Researcher: The target is a RelE/StbE family addiction module toxin from Pseudomonadota: MLVIEWTVHALTDVDNIIDFIFDDNPNAAFEMDLLIHDSVQHLAALPYIGRKGRVENTREYVIHPNYLIIYEIALNHLRILSVLHVRKEYP

The starting binder is a nanobody, numbered sequentially rather than by an antibody scheme: QLQLVESGGGLVQAGGSLRLSCTASGSPRRMGWFRQGPGKEREFVAVINVRTGKTYYVDSVKGRFTISRDNAKNTLYLQMNSLKSEDTAVYYCAAIAPFDYSERYWGKGTRVTVSS

Structure prediction before any mutation:
């Protein structure tokens, strides 16, 4: 498994998503937080299952119909760059 | 493995107060409290974001319960005031581990009994 590295930006993304869900549905927020955690563990084991991202040397992994993870693979590290709504433009 | 150890439960009269504590062996991003009353399903009570300090509560405890965390001691607290008989439950500490844990974690629970 690759060593997981969370960027501050990606941690902030997760916090914003979970806080948004908590306002309406605390159980769904808790489940989403766990899904994000489990998805990153899955990516650390199988880092190439995501598709190539819009930015050079990045990949995308859809974790939920509404959300995806932007990440990169560097040497022995899986670096989590962003967690985004699937319809959000980026970079 | 992440380990969660709850304490502070007991018997208290309605209108009284208790403070629950939970120590964690790891560094979770979020911690919270759930409870299970007699013959009921486990329900969410409160959660705190460890990084930002932001909190959320189930409506039935708003204004009466306060979740907090001492980052230096890696300890989660639930201050329960104005206790009611419907608050009688086993209270479970819960944490979402960072990326180095693959399992969801519950403590063993601490019993709170509110008598009339």
């Amino acid at each position: 498994m690759l060593v997981i590295e969370w960027t501050v930006h990606a941690l902030t993304d997760v916090d914003n998503i979970i806080d948004f869900i908590f306002d309406d549905n605390p159980n769904a927020a808790f489940e989403m937080d766990l899904l994000i955690h489990d998805s990153v563990q899955h990516l650390a084991a199988l880092p190439y299952i995501g598709r190539k991202g819009r930015v050079e040397n990045t990949r995308e992994y859809v974790i939920h119909p509404n959300y995806l993870i932007i990440y990169e693979i560097a040497l022995n590290h899986l670096r989590i760059l962003s967690v985004l709504h699937v319809r959000k433009e980026y970079p | 493995q992440l380990q969660l150890v709850e304490s502070g439960g007991g018997l208290v009269q309605a209108g009284g107060s208790l403070r629950l504590s939970c120590t964690a062996s790891g560094s979770p991003r979020r911690m919270g409290w759930f409870r299970q009353g007699p013959g009921k399903e486990r329900e969410f009570v409160a959660v705190i974001n460890v990084r930002t300090g932001k909190t959320y509560y189930v409506d039935s405890v708003k204004g009466r319960f306060t979740i907090s965390r001492d980052n230096a001691k890696n300890t989660l607290y639930l201050q329960m005031n104005s206790l009611k008989s419907e608050d009688t439950a086993v209270y479970y500490c819960a944490a979402i581990a960072p990326f180095d844990y693959s399992e969801r974690y519950w403590g063993k629970g601490t019993r709170v009994t509110v008598s009339s």

Where do they meet?

Modeller: On a helical face where the target's acidic Asp15, Asp19 and Asp33 accompany hydrophobic Ile18, Phe22, Phe30 and Leu34. Binder arginines pair with acids, while binder Phe34, Phe44, Val47 and Ile96 cover hydrophobic surface. However plausible, every structure and binding effect here is computed, not measured.

Researcher: What happens with the binder mutations arginine 30 to lysine and asparagine 49 to arginine?

Modeller: They are predicted to be harmful. Arg30 forms salt bridges with target Asp15 and Asp33, and Asn49 hydrogen-bonds to that same Asp15. The mutant has no reliable placement, so extra positive charge alone seems insufficient. The starting design remains the running best.

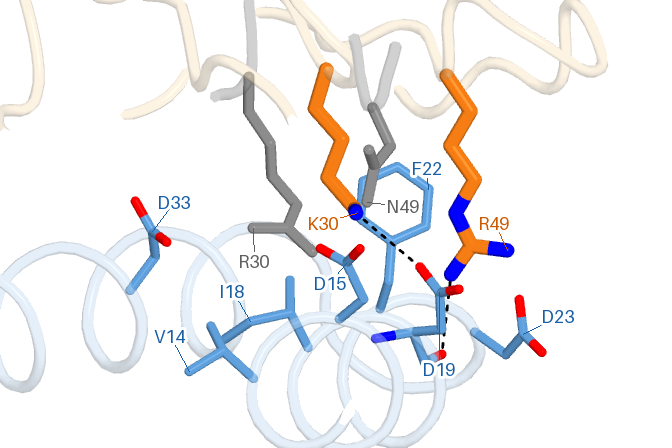
Arginine 30 to lysine and asparagine 49 to arginine, with old side chains gray, new ones orange, and target residues including Asp15 and Asp33 blue. Each close-up shows one of several predicted models, with close polar atoms joined by dashes; only those that persist from model to model count as bonds in the text.

Researcher: And arginine 104 to leucine?

Modeller: That is predicted to be beneficial, and becomes the running best. Arg104 rests against target Leu34, whereas Leu104 meets target Phe30, which binder Val47 now also reaches. A nonpolar side chain probably suits this patch better.

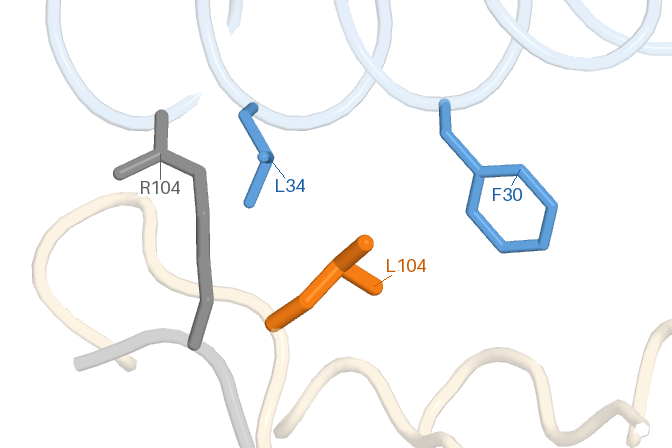
Arginine 104 to leucine near target Phe30 and Leu34, with the old binder overlaid on the new pose.

Researcher: Asparagine 49 to arginine with tyrosine 56 to asparagine?

Modeller: The pair is predicted to be strongly deleterious. It replaces Asn49, which bonds to target Asp15, and Tyr56, which bonds to the target's Asp19 backbone and lies against Phe22 and Asp23. No convincing complex emerges, and either mutation could be responsible.

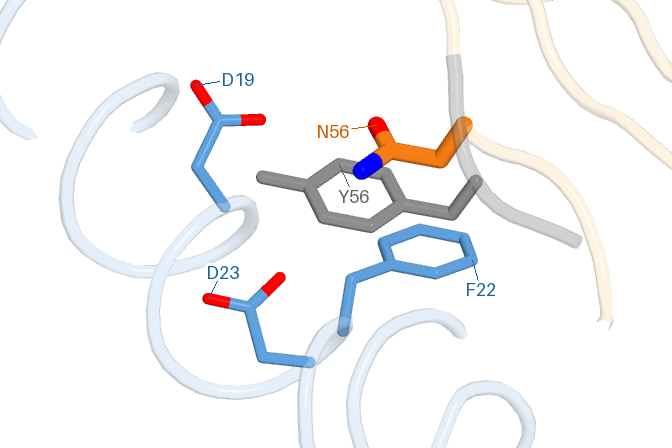
Tyrosine 56 to asparagine beside target Asp19, Phe22 and Asp23.

Researcher: What about tyrosine 56 to lysine and aspartate 100 to lysine?

Modeller: This mutant is predicted to be neutral and is not kept. Lys56 still touches target Asp19 and Phe22, and a salt bridge to target Asp23 may offset the lost backbone hydrogen bond. Position 100 makes no lasting contact either way.

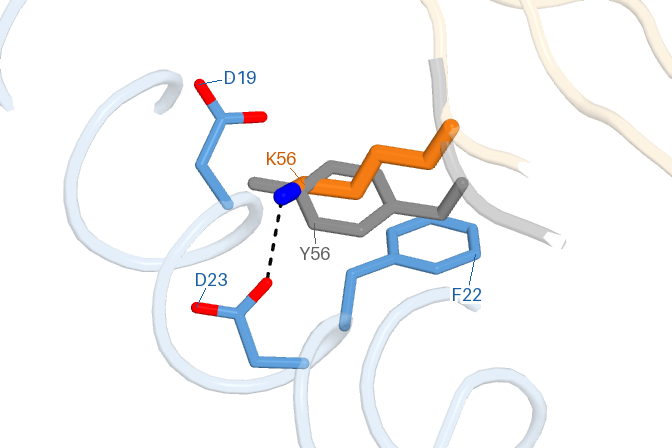
Tyrosine 56 to lysine beside target Asp19, Phe22 and Asp23.

Researcher: Arginine 29 to asparagine, plus tyrosine 101 to asparagine?

Modeller: Together they are predicted to be harmful. Arg29 pairs with target Asp33 and hydrogen-bonds to target His37; Asn29 holds neither. Asn101 only grazes target Gln41, where the tyrosine rests. Both replacements may be too short.

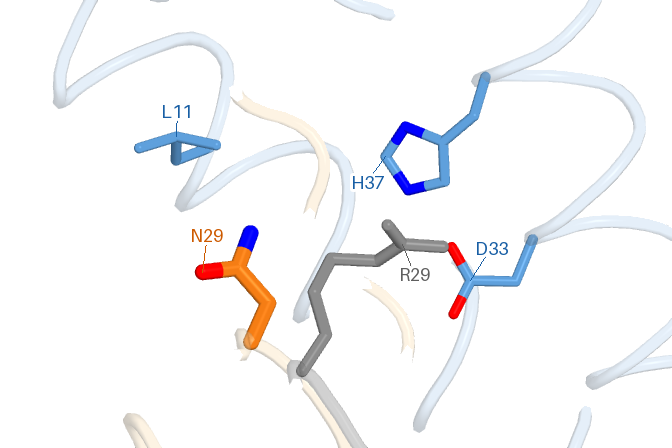
Arginine 29 to asparagine near target Asp33 and His37.

Researcher: Tyrosine 101 to tryptophan and leucine 104 to valine?

Modeller: These are predicted to be very harmful. Tyr101 contacts target Gln41 and Leu104 target Phe30, but the mutant cannot be placed with confidence. Both mutations preserve chemical class, which suggests that size or shape matters.

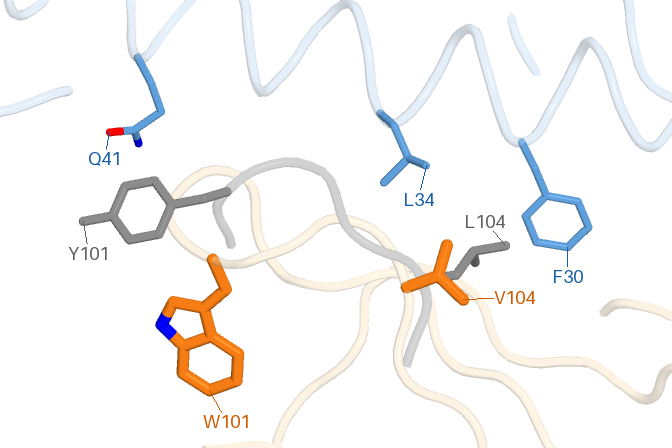
Tyrosine 101 to tryptophan and leucine 104 to valine, overlaid on the earlier pose near target Phe30 and Gln41.

Researcher: How do arginine 30 to methionine and isoleucine 96 to asparagine fare?

Modeller: They are predicted to be deleterious. In the running best, Arg30 bridges to the target's Asp15, Asp19 and Asp33. Met30 nestles against target Ile18, Phe22 and Phe30 but has no charge. Asn96 keeps isoleucine's contact with target Phe30 and hydrogen-bonds to target Asp33. The new contacts apparently cannot make up for what is lost.

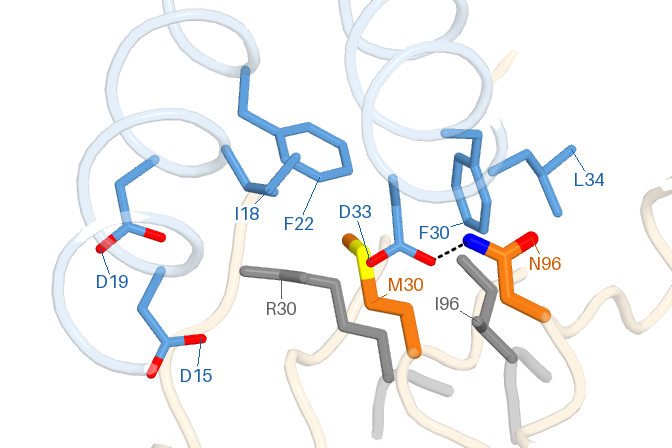
Arginine 30 to methionine and isoleucine 96 to asparagine among target Ile18, Phe22, Phe30 and Asp33.

Researcher: And arginine 30 to asparagine alone?

Modeller: It is predicted to be severely harmful, leaving no dependable pose. A short, neutral amide presumably cannot replace a long cation that passes target Ile18 and engages the surrounding aspartates.

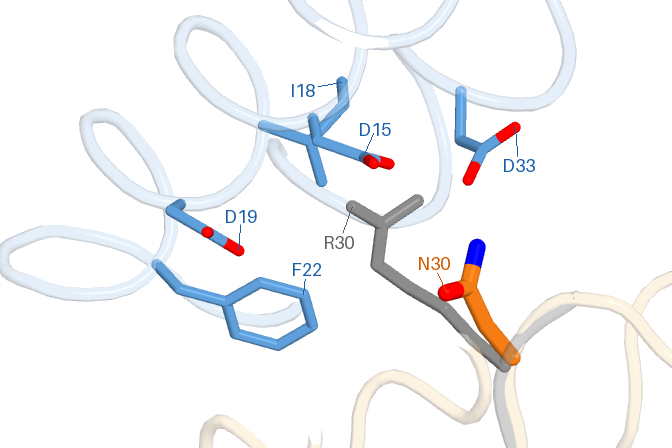
Arginine 30 to asparagine, overlaid on the earlier pose near target Asp15, Asp19 and Asp33.

Researcher: Isoleucine 96 to leucine with tyrosine 101 to proline?

Modeller: This combination is predicted to be helpful, and both carry forward. Leu96 adds target Leu34 to isoleucine's partners, target Phe30 and Asp33. Pro101 touches target His37 and Asp38 as well as Gln41. A closer fit along the helix may explain the gain, though neither mutation can take sole credit.

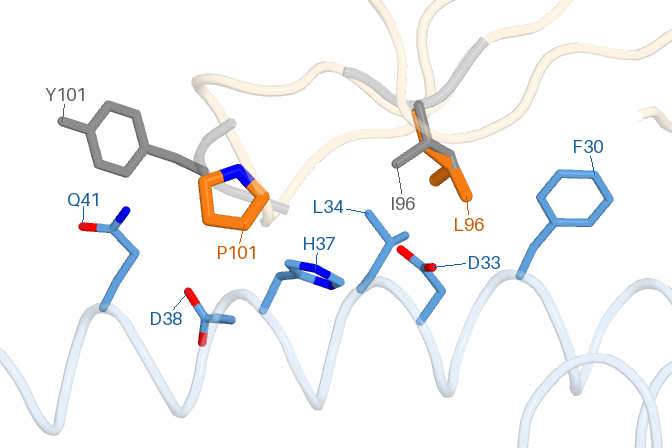
Isoleucine 96 to leucine and tyrosine 101 to proline along target Phe30, Leu34, His37 and Gln41.

Researcher: Arginine 29 to tyrosine and lysine 54 to asparagine?

Modeller: The mutant is predicted to be strongly deleterious. Tyr29 still leans on target His37 but loses the hydrogen bond there and the salt bridge to target Asp33. Asn54 bonds to target Asp19, which lysine hardly reaches. Despite some new contacts elsewhere, Leu96 loses target Phe30 and Pro101 loses target Asp38 and Gln41, suggesting a shifted interface.

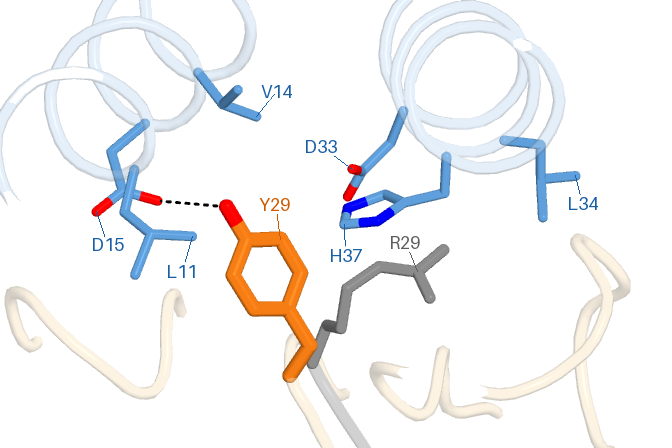
Arginine 29 to tyrosine near target Asp33 and His37.

Researcher: What does serine 102 to threonine do?

Modeller: It is predicted to be harmless, without any gain, so serine stays. Ser102 skims target Leu34 and Asp38; threonine settles against that aspartate, apparently to little effect.

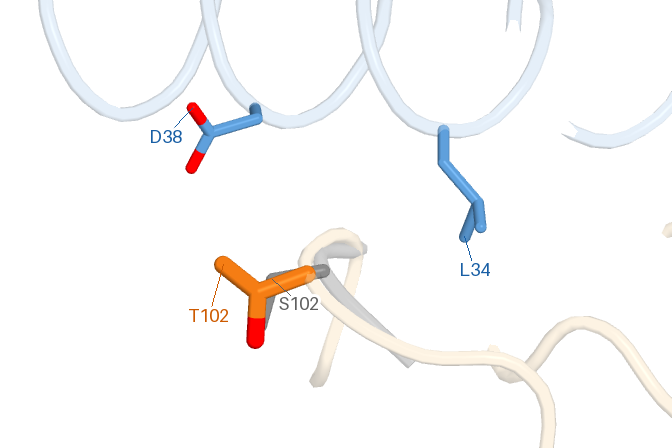
Serine 102 to threonine beside target Leu34 and Asp38.

Researcher: Arginine 51 to isoleucine, with proline 101 to tyrosine?

Modeller: That pairing is predicted to be highly deleterious. Arg51 forms a salt bridge with target Asp15 and touches target Leu11, while Pro101 sits against target His37, Asp38 and Gln41. The mutant's placement is uncertain. Earlier designs dock with Tyr101, which casts suspicion on losing Arg51 without proving it.

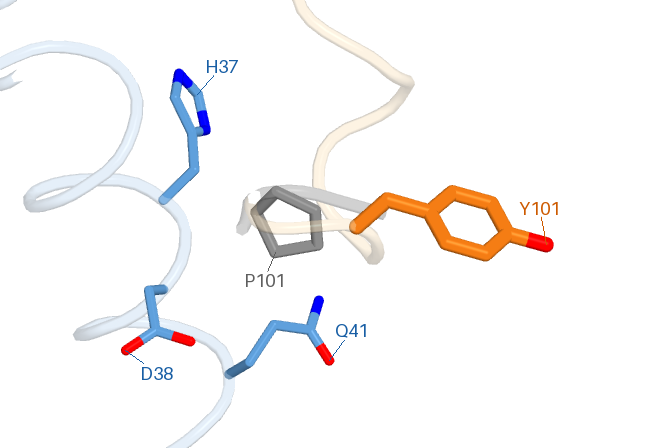
Proline 101 to tyrosine beside target His37, Asp38 and Gln41.

Researcher: What about arginine 30 to asparagine in the current running best?

Modeller: Again it is predicted to be very harmful. Arg30 here spans the target's aspartates, Ile18 and Phe22, and asparagine yields no credible complex. Leu96 and Pro101 evidently do not compensate.

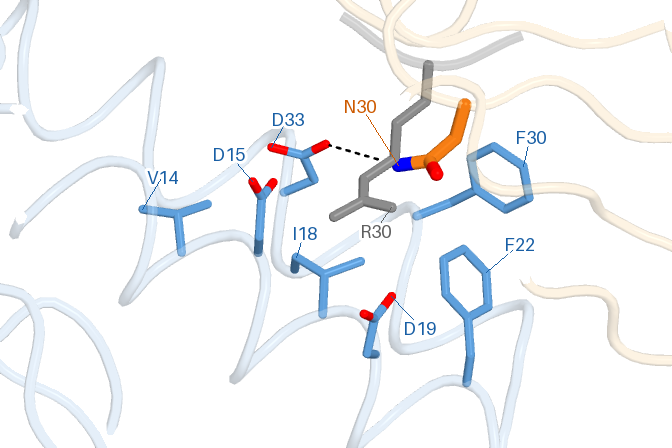
Arginine 30 to asparagine among target Asp15, Asp19, Phe22 and Asp33.

Researcher: Proline 98 to valine and phenylalanine 99 to glutamate?

Modeller: They are predicted to be beneficial and join the running best. Neither position holds the target steadily, before or after. Ser102 gains contact with target Asp38 as Pro101 loses it, and Arg30 and Tyr56 lose their bonds to target Asp19. These contacts do not explain the improvement.

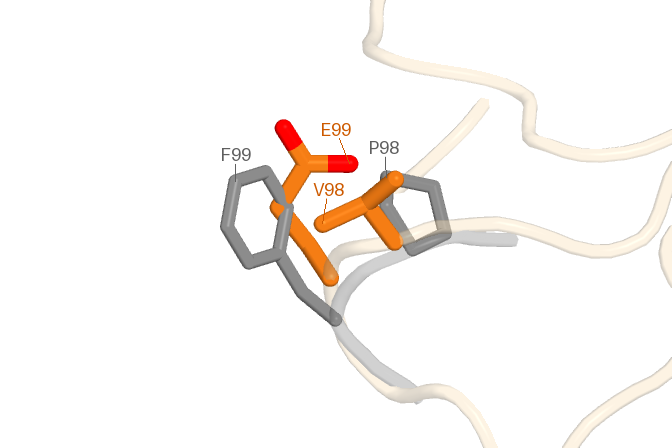
Proline 98 to valine and phenylalanine 99 to glutamate, with no target residue near enough to draw.

Researcher: Glutamate 103 to lysine?

Modeller: Reversing that charge is predicted to be neutral, and glutamate stays. Either side chain merely brushes target Leu34. Binder Arg30 regains its bridge to target Asp19, without evident benefit.

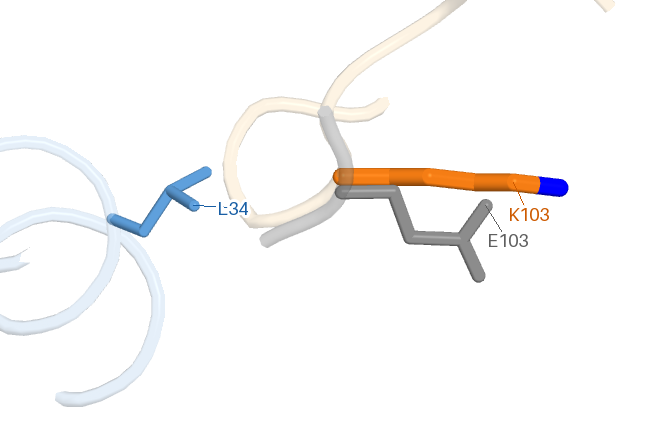
Glutamate 103 to lysine near target Leu34.

Researcher: Proline 28 to threonine and methionine 31 to valine?

Modeller: This mutant is predicted to be helpful and becomes the running best. Neither old nor new residues make persistent target contact. However, Arg30 recovers target Asp19 and Phe22, and Tyr56 again bonds to the target's Asp19 backbone. The mutations flank Arg29 and Arg30, so they may help position that loop.

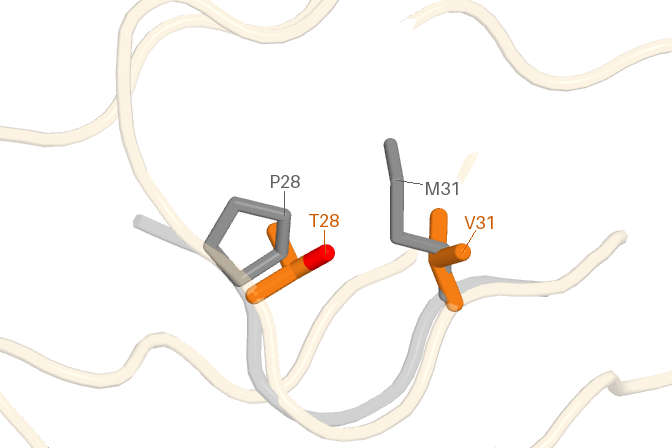
Proline 28 to threonine and methionine 31 to valine, with no target residue near enough to draw.

Researcher: Arginine 30 to asparagine together with leucine 96 to valine?

Modeller: These are predicted to be severely deleterious, with no trustworthy pose. Asparagine cannot form Arg30's salt bridges, and valine is shorter than the leucine covering target Phe30, Asp33 and Leu34. Asn30 is damaging alone in earlier designs, so valine's share is unknown.

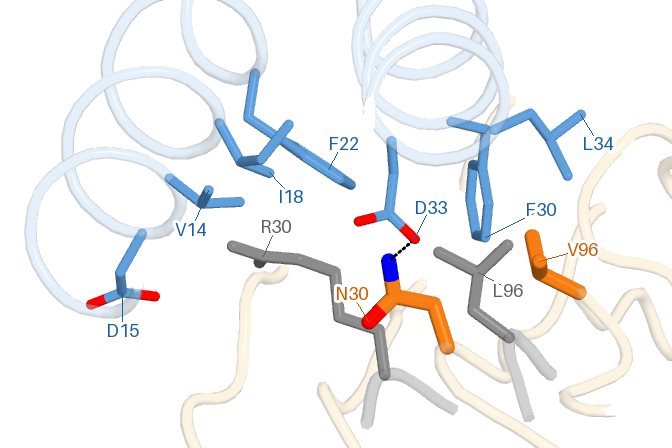
Arginine 30 to asparagine and leucine 96 to valine near target Asp15, Phe30, Asp33 and Leu34.

Researcher: Arginine 29 to glutamine and serine 102 to arginine?

Modeller: The pair is predicted to be strongly harmful. Gln29 keeps a hydrogen bond to target His37 but forfeits the bridge to target Asp33. Arg102 touches target Asp38 without a salt bridge or serine's hydrogen bond. Arg30 also loses target Asp19 and Phe22.

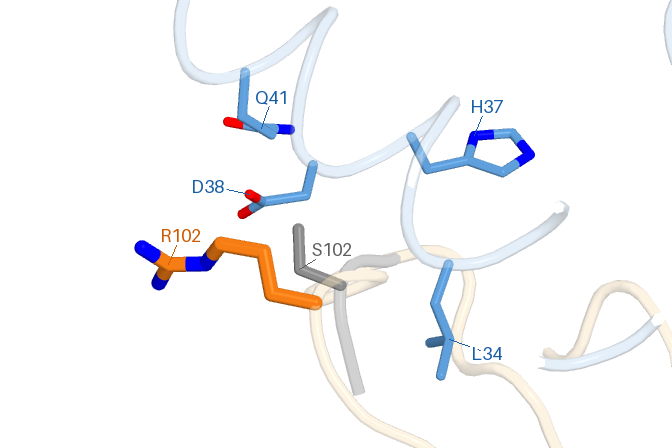
Serine 102 to arginine beside target Leu34, His37, Asp38 and Gln41.

Researcher: Which design comes out best?

Modeller: The one carrying Thr28, Val31, Leu96, Val98, Glu99, Pro101 and Leu104, predicted to be far better than the start, with a confidently modelled interface: QLQLVESGGGLVQAGGSLRLSCTASGSTRRVGWFRQGPGKEREFVAVINVRTGKTYYVDSVKGRFTISRDNAKNTLYLQMNSLKSEDTAVYYCAALAVEDPSELYWGKGTRVTVSS

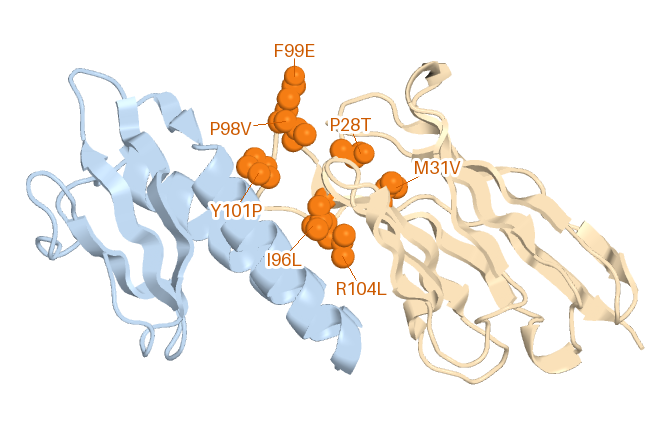
The whole final complex, with the target pale blue, the binder pale orange, and side chains that differ from the start as orange spheres.

Researcher: So what does this target want from a binder?

Modeller: The predictions favor long, positive side chains facing its aspartates: arginine most clearly at binder position 30, and probably at 29 and 51. They also favor hydrophobic cover for target Phe22, Phe30 and Leu34, supplied by binder Phe34, Phe44, Val47, Leu96 and Leu104.

Around that core, the preferred design has compact Pro101 against target His37 and Gln41, with hydrogen bonds from binder Asn49, Tyr56 and Ser102. Lysine appears tolerable at 56 and threonine at 102, and loop residues without direct contacts can still matter.

The predictions argue against shortening or neutralizing the key arginines. Mutants with arginine at 49 or 102, or tryptophan at 101, also fare poorly, though always alongside another mutation. Positive charge seems useful only where it can reach a target acid without disturbing the neighbouring fit.